# Side-chain replacements at an antibody interface with HmoA

The site considered here, on the heme-degrading monooxygenase HmoA from Trichococcus, asks a binder to accommodate mixed chemistry. Acidic side chains lie close to lysines, a strand offers backbone hydrogen bonds, and a neighboring helix and loop present small patches of nonpolar surface. The binder is an antibody Fv. All structures are modeled, so every effect on binding is a prediction rather than a measurement.

Target sequence: MFIQARKLSIARGFSEAAVNKFKTSTLLPQQPGFDSIETYLRSVNKESEEVLVLIKWDTKKDWQNWEKSDVHKAGHRIKKERPEYILGMEMSYYESF

Starting Fv: VH: QVQLVQSGAEVKKPGESVKVSCKASGYINNVYLIHWVRQAPGQGLEWMGWIELFLGSTQYNEKFKGRVTITADKSTSTAYMELSSLRSEDTAVYYCARKQDGKLYWGQGTTVTVSS VL: DIQMTQSPSSLSASVGDRVTITCKASQNIDDRLAWYQQKPGKAPKLLISSASILQSGVPSRFSGSGSGTDFTLTISSLQPEDFATYFCQQMLLTNLTFGQGTKVEIK

The prefixes H: and L: mark the heavy and light chains, and unprefixed residues belong to the target. Numbering runs sequentially along each chain rather than following an antibody convention. Each round is compared with the working design, the best so far, and its replacements carry forward only if it takes that place.

## Round 1

The replacements are H:glycine 102 to glutamate in CDR-H3 and L:leucine 92 to phenylalanine in CDR-L3. The original residues hydrogen-bond through their backbones to Asp35 and Gly33, respectively.

The variant is predicted to bind far worse, and no reliable pose emerges. A carboxylate beside Asp35 may be repelled, although the bulkier H:Glu102 and L:Phe92 could also crowd the interface.

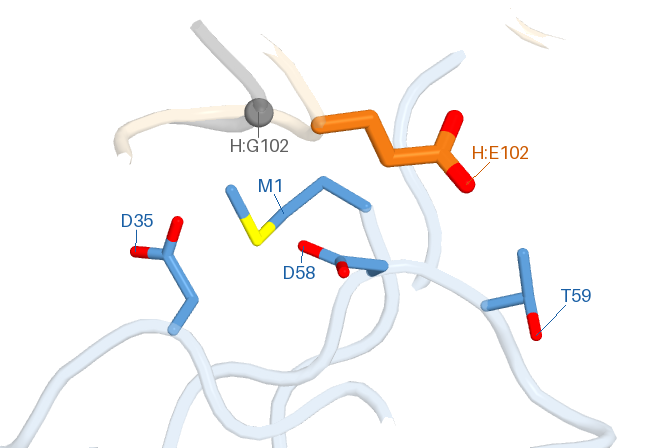
H:glycine 102 to glutamate is shown near Asp35 and Asp58, with the old side chain gray, the new one orange and target residues blue. Each close-up shows one of several predicted models, with close polar atoms joined by dashes; the description keeps to bonds found in a majority of the models.

## Round 2

CDR-H1 receives H:asparagine 29 to serine, H:asparagine 30 to threonine and H:leucine 33 to phenylalanine. H:Asn29 makes a backbone hydrogen bond to Lys23, H:Asn30 rests against Ile37 and Glu38, and H:Leu33 grazes Pro29.

Predicted binding is far worse. The model cannot place the Fv with confidence; the combined changes may reshape the loop, but none can be singled out.

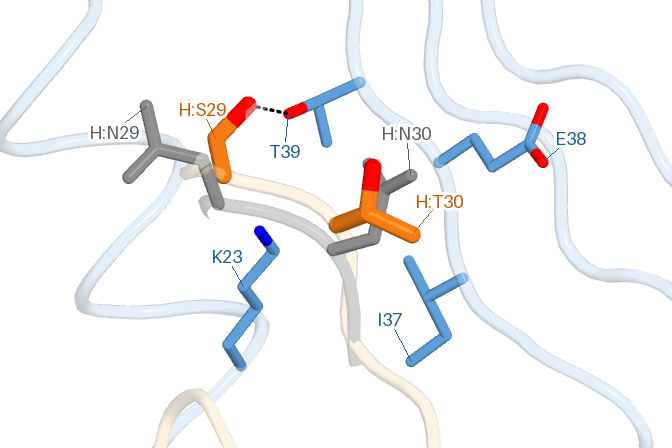
H:asparagine 29 to serine and H:asparagine 30 to threonine appear with Lys23, Ile37 and Glu38.

## Round 3

This round combines H:leucine 55 to valine, H:aspartate 101 to serine and H:glycine 102 to methionine. In CDR-H2, H:Leu55 contacts Lys23 and Thr24. H:Asp101 forms a salt bridge with Lys56 but sits near the like-charged Asp35, to which both it and H:Gly102 make backbone hydrogen bonds.

The variant is predicted to bind about as well, and the working design stays. H:Val55 keeps only Thr24. H:Ser101 retains the backbone bond while shedding both attraction and repulsion, and H:Met102 trades its bond for contact with Asp58. Elsewhere, L:Arg32 gains a hydrogen bond to Thr59, H:Gln100 loses one to Glu38, and H:Trp50 leaves Pro29. These changes plausibly cancel.

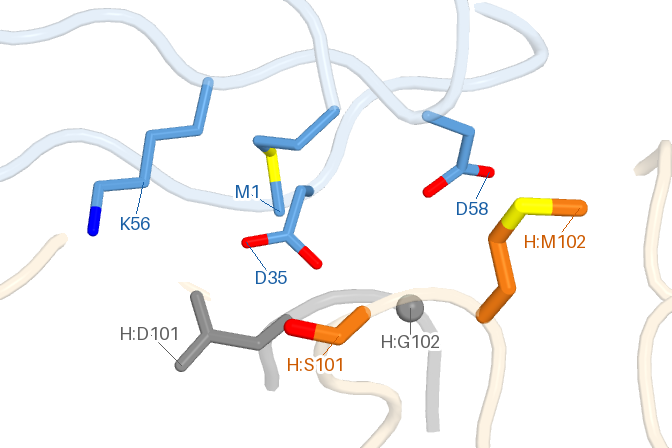
H:aspartate 101 to serine and H:glycine 102 to methionine appear with Asp35, Lys56 and Asp58.

## Round 4

Next come H:leucine 55 to isoleucine, at the contact with Lys23 and Thr24, and H:glycine 102 to aspartate, at the backbone bond to Asp35.

This pair is predicted to bind worse and yields no dependable pose. Because methionine is accommodated at H:102 in round 3, negative charge is a likelier difficulty there than size alone.

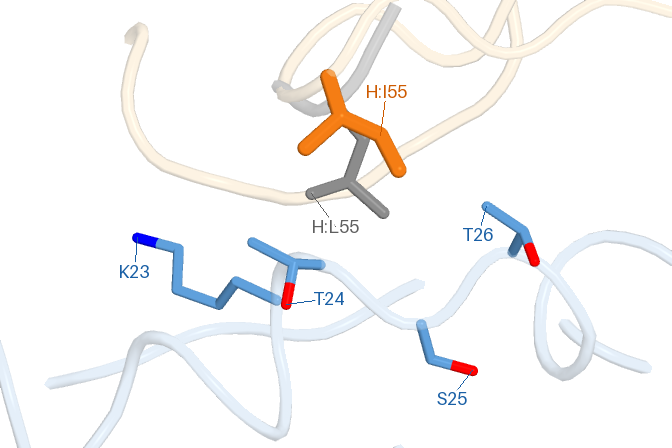
H:leucine 55 to isoleucine is drawn beside Lys23, Thr24, Ser25 and Thr26.

## Round 5

The replacements H:asparagine 30 to glutamine and L:leucine 92 to tyrosine enlarge residues on both chains. The first originally lies against Ile37 and Glu38; the second shares a backbone hydrogen bond with Gly33.

The model predicts worse binding. H:Gln30 only brushes Lys23, Ile37 and Thr39, while L:Tyr92 skims Pro32 and Gly33 without the bond. The larger side chains may prevent close approach.

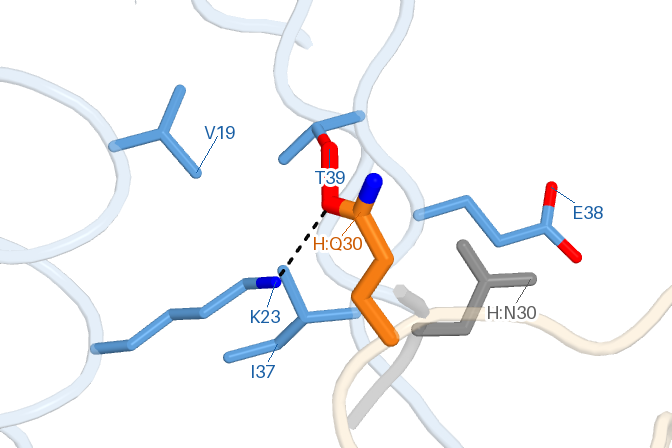
H:asparagine 30 to glutamine is shown with Lys23, Ile37, Glu38 and Thr39.

## Round 6

H:leucine 55 to serine accompanies H:lysine 99 to histidine. The leucine meets Lys23 and Thr24. The CDR-H3 lysine lies along Asp35, hydrogen-bonds to the Phe34 backbone and forms a salt bridge with Asp58.

The result is predicted to bind far worse, with no trustworthy placement. Histidine is shorter and mostly neutral, so it probably cannot reproduce the lysine's interactions; serine also gives up nonpolar surface.

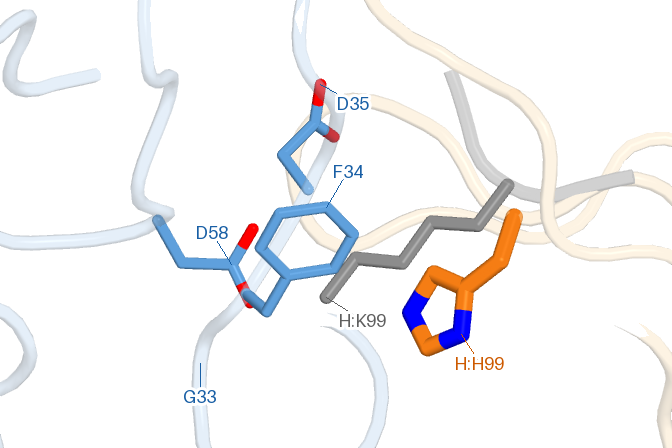
H:lysine 99 to histidine, superimposed on the working design's pose, appears with Phe34, Asp35 and Asp58.

## Round 7

This variant carries H:phenylalanine 54 to glutamine, H:lysine 99 to glutamate and L:leucine 92 to tyrosine. H:Phe54 rests against Asn20 and Lys23, H:Lys99 engages Phe34, Asp35 and Asp58, and L:Leu92 bonds to the Gly33 backbone.

Binding is predicted to be far worse, and the pose is unresolved. Reversing the charge between Asp35 and Asp58 is the most evident suspect, though the other replacements may contribute.

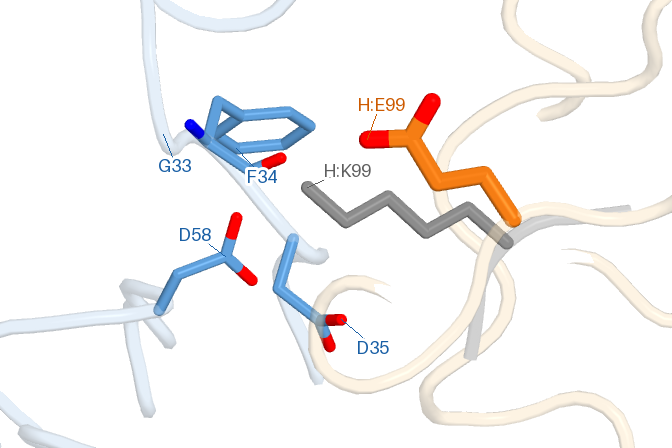
H:lysine 99 to glutamate is overlaid on the working design's pose near Phe34, Asp35 and Asp58.

## Round 8

Here the replacements are H:glutamine 100 to lysine and L:threonine 94 to valine. The glutamine hydrogen-bonds to Glu38, while the CDR-L3 threonine lightly touches Pro29, Gln30 and Gln31.

The variant is predicted to bind better and becomes the working design. H:Lys100 forms a salt bridge with Glu38, despite the nearby positive charge of Lys56, and L:Val94 settles against Gln30. H:Asp101 gains contact with Met1, while the H:Trp50 contact with Pro29 and the L:Leu92 bond to Gly33 lapse. Charge pairing and the exchange of a hydroxyl for a methyl may both help.

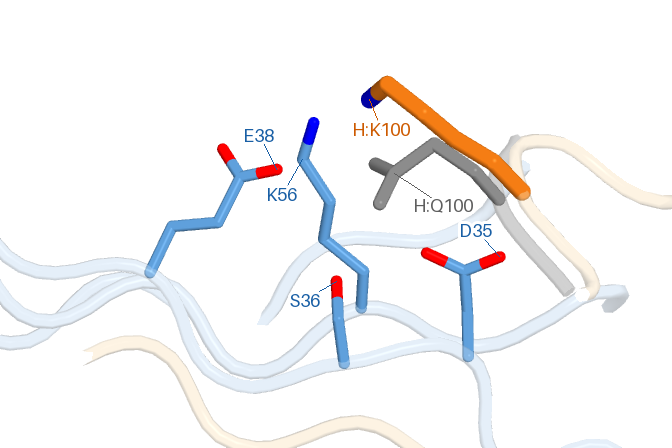
H:glutamine 100 to lysine is shown among Asp35, Ser36, Glu38 and Lys56.

## Round 9

The round introduces H:asparagine 29 to glutamate, H:lysine 99 to arginine and H:aspartate 101 to arginine. H:Asn29 makes a backbone bond to Lys23, H:Lys99 engages Phe34 and Asp58, and H:Asp101 touches Met1 and bonds through its backbone to Asp35.

Far worse binding is predicted, without a credible pose. Adding positive charge near the acidic residues is apparently not sufficient. The bulky arginines may fit poorly or repel Lys56, and the effect of H:Glu29 cannot be separated.

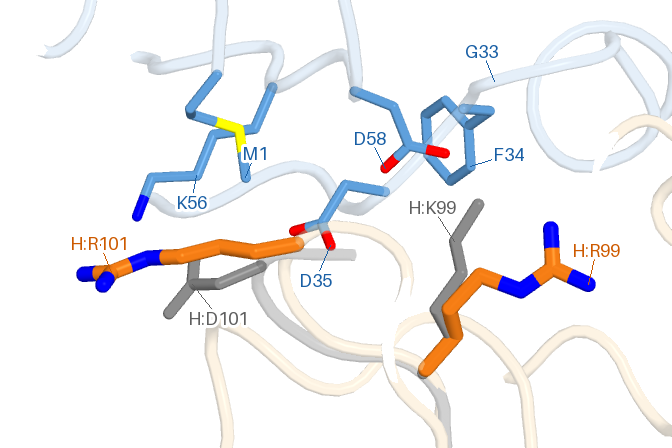
H:lysine 99 to arginine and H:aspartate 101 to arginine, placed on the working design's pose, appear with Asp35, Lys56 and Asp58.

## Round 10

H:phenylalanine 54 to histidine and H:leucine 55 to isoleucine join L:leucine 93 to serine. In the working design, H:Phe54 contacts Asn20 and Lys23, H:Leu55 contacts Thr24, and L:Leu93 lies against Pro32.

Together they are predicted to bind better, and this variant becomes the working design. H:His54 keeps Lys23, H:Ile55 spans Thr24 and Thr26, and L:Ser93 makes no persistent contact. H:Asn29 now lies against Val19 and Lys23, exchanging its backbone bond for another hydrogen bond to Lys23, while H:Asp101 leaves Met1.

The heavy chain may thus fit the helix more closely, although no single replacement can take the credit. The presence of H:Ile55 here also points to H:Asp102 as the likelier liability in round 4.

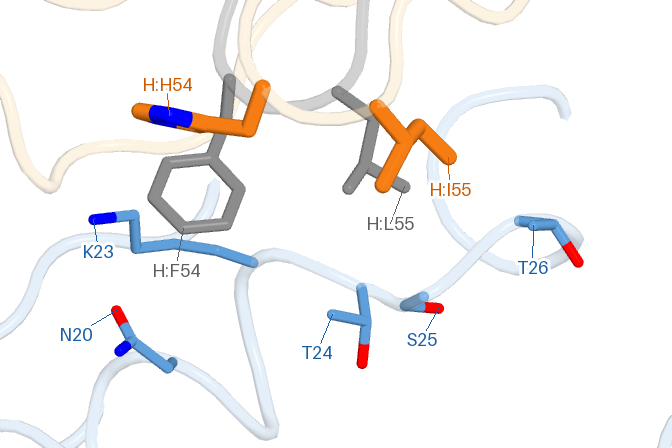
H:phenylalanine 54 to histidine and H:leucine 55 to isoleucine appear with Asn20, Lys23, Thr24 and Thr26.

## Round 11

The pair is H:glycine 102 to aspartate and L:arginine 32 to glutamate. The glycine makes its backbone bond to Asp35; the CDR-L1 arginine hydrogen-bonds to Thr59 and forms a salt bridge with Asp62.

This combination is predicted to bind far worse and cannot be positioned reliably. Both replacements direct carboxylates toward an acidic surface, making repulsion a reasonable explanation.

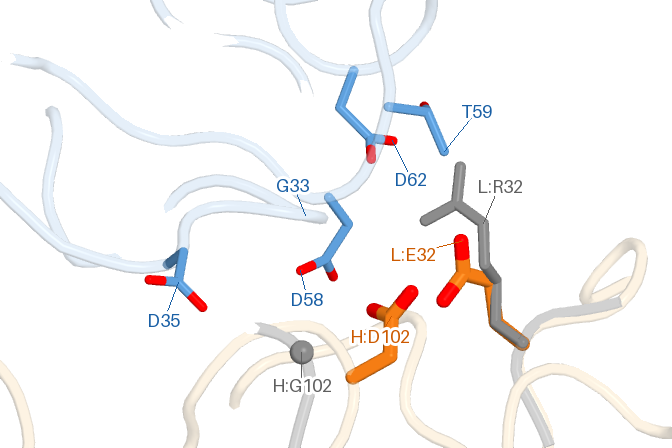
L:arginine 32 to glutamate and H:glycine 102 to aspartate are superimposed on the working design's pose near Asp35, Asp58, Thr59 and Asp62.

## Round 12

H:tyrosine 27 to phenylalanine is paired with L:leucine 92 to asparagine. The CDR-H1 tyrosine grazes Thr39, and the leucine, in the current working design, again bonds to the Gly33 backbone.

The prediction is for worse binding. H:Phe27 has no stable contact, and L:Asn92 merely brushes Pro32, although H:Asp101 regains Met1. Leucine may help position the CDR-L3 backbone, but round 8 improves without that bond, so its loss is an incomplete explanation.

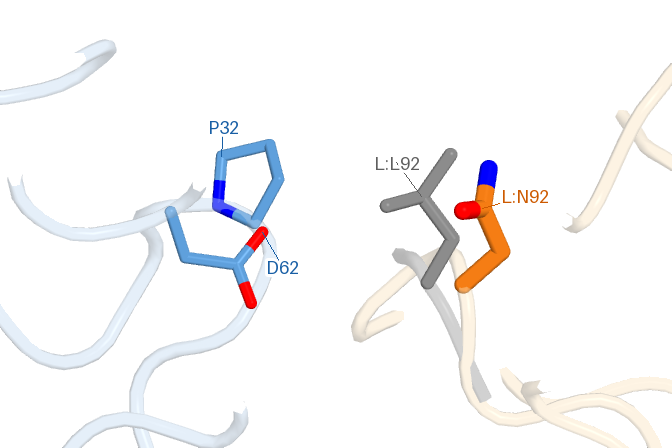
L:leucine 92 to asparagine is drawn with Pro32 and Asp62.

## Round 13

The replacements are H:valine 31 to phenylalanine, H:leucine 33 to valine and H:isoleucine 55 to threonine. H:Val31 nestles against Lys23 and Ile37 and hydrogen-bonds to the Ile37 backbone. H:Leu33 now rests on Pro29, and H:Ile55 covers Thr24 and Thr26.

The variant is predicted to bind far worse, and no convincing pose is found. Phenylalanine may overfill the space between helix and strand, while the other changes reduce nonpolar surface.

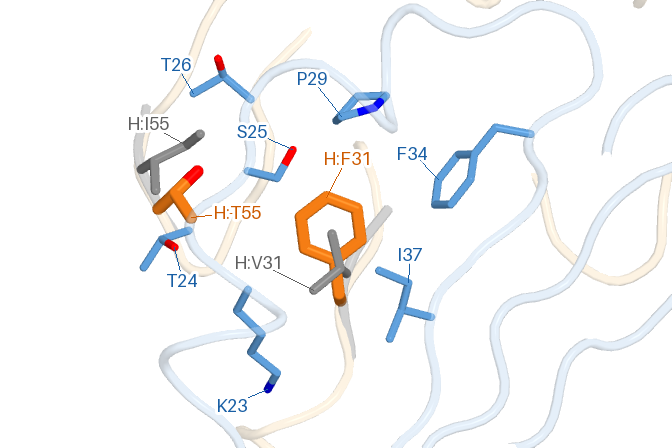
H:valine 31 to phenylalanine and H:isoleucine 55 to threonine appear with Lys23, Thr24, Thr26 and Ile37.

## Round 14

H:valine 31 to proline, at the contact with Lys23 and Ile37, comes with H:isoleucine 55 to glycine, opposite Thr24 and Thr26.

These are predicted to bind worse. H:Pro31 contacts Lys23, Ser25, Pro29 and Ile37 but, lacking an amide hydrogen, loses the backbone bond. H:Gly55 scarcely reaches Thr26. H:Asn30 gains a bond to the Ile37 backbone and H:Glu52 meets Thr26, yet H:Asn29 releases Val19 and Lys23. The new contacts seemingly fail to compensate for the weakened hold on helix and strand.

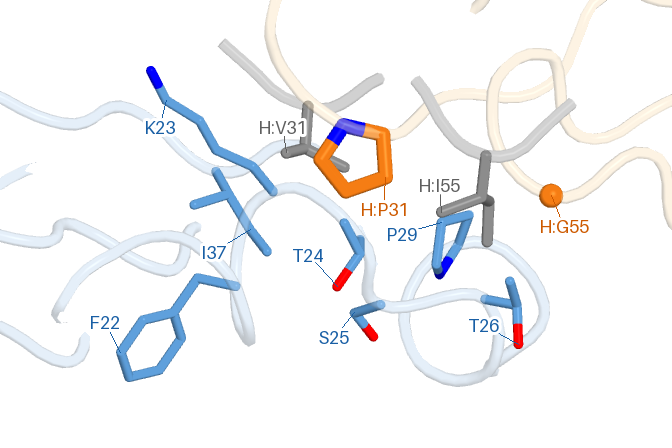
H:valine 31 to proline and H:isoleucine 55 to glycine are shown with Lys23, Thr26, Pro29 and Ile37.

## Round 15

This round makes H:leucine 33 to phenylalanine, facing Pro29, and H:isoleucine 55 to alanine, facing Thr24 and Thr26.

Predicted binding is far worse. H:Phe33 still contacts Pro29, but H:Ala55 only skims Lys23 and Thr26. H:Asn29 loses Val19, H:Glu52 loses Pro29, and L:Val94 loses Gln30. The larger ring may displace neighboring loops while alanine leaves a gap.

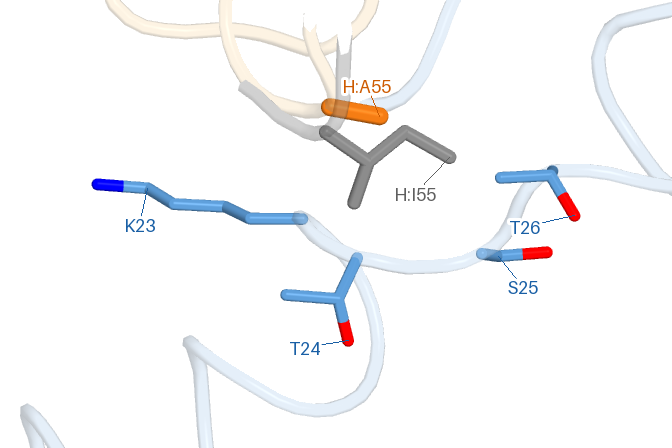
H:isoleucine 55 to alanine appears beside Lys23, Thr24, Ser25 and Thr26.

## The resulting design

The best design overall comes from round 10 and carries H:His54, H:Ile55, H:Lys100, L:Ser93 and L:Val94. It is predicted to bind far better than the starting Fv, with moderate confidence in the modeled interface.

Final Fv: VH: QVQLVQSGAEVKKPGESVKVSCKASGYINNVYLIHWVRQAPGQGLEWMGWIELHIGSTQYNEKFKGRVTITADKSTSTAYMELSSLRSEDTAVYYCARKKDGKLYWGQGTTVTVSS VL: DIQMTQSPSSLSASVGDRVTITCKASQNIDDRLAWYQQKPGKAPKLLISSASILQSGVPSRFSGSGSGTDFTLTISSLQPEDFATYFCQQMLSVNLTFGQGTKVEIK

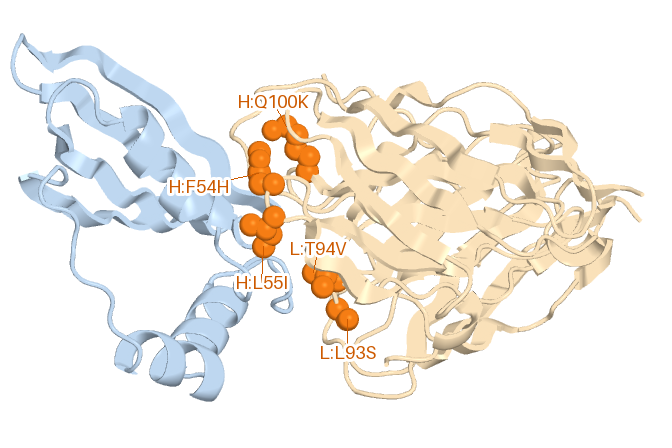
The whole final complex shows the target in pale blue, the binder in pale orange and side chains that differ from the start as orange spheres.

## What the predictions favor at this site

Toward the acidic surface, the predictions favor well-placed positive charges: lysine at H:99 for Asp58 and the Phe34 backbone, lysine at H:100 for Glu38, and arginine at L:32 for Thr59 and Asp62. Backbone hydrogen bonds link H:Val31 to Ile37, H:Asp101 and H:Gly102 to Asp35, and L:Leu92 to Gly33.

Along the helix and loop, they favor moderately sized aliphatic residues: valine at H:31, leucine at H:33 against Pro29, isoleucine at H:55 across Thr24 and Thr26, and valine at L:94 beside H:Trp50 on Gln30. H:Asn29 and H:His54 contact Lys23, and H:Asn30 meets Glu38 and Thr39.

The predictions disfavor acidic residues at H:99, H:102 and L:32, aromatic rings at H:31, H:33 and L:92, proline at H:31, and very small or polar residues at H:55. Since every round combines replacements, each preference remains an inference from the variants as a whole.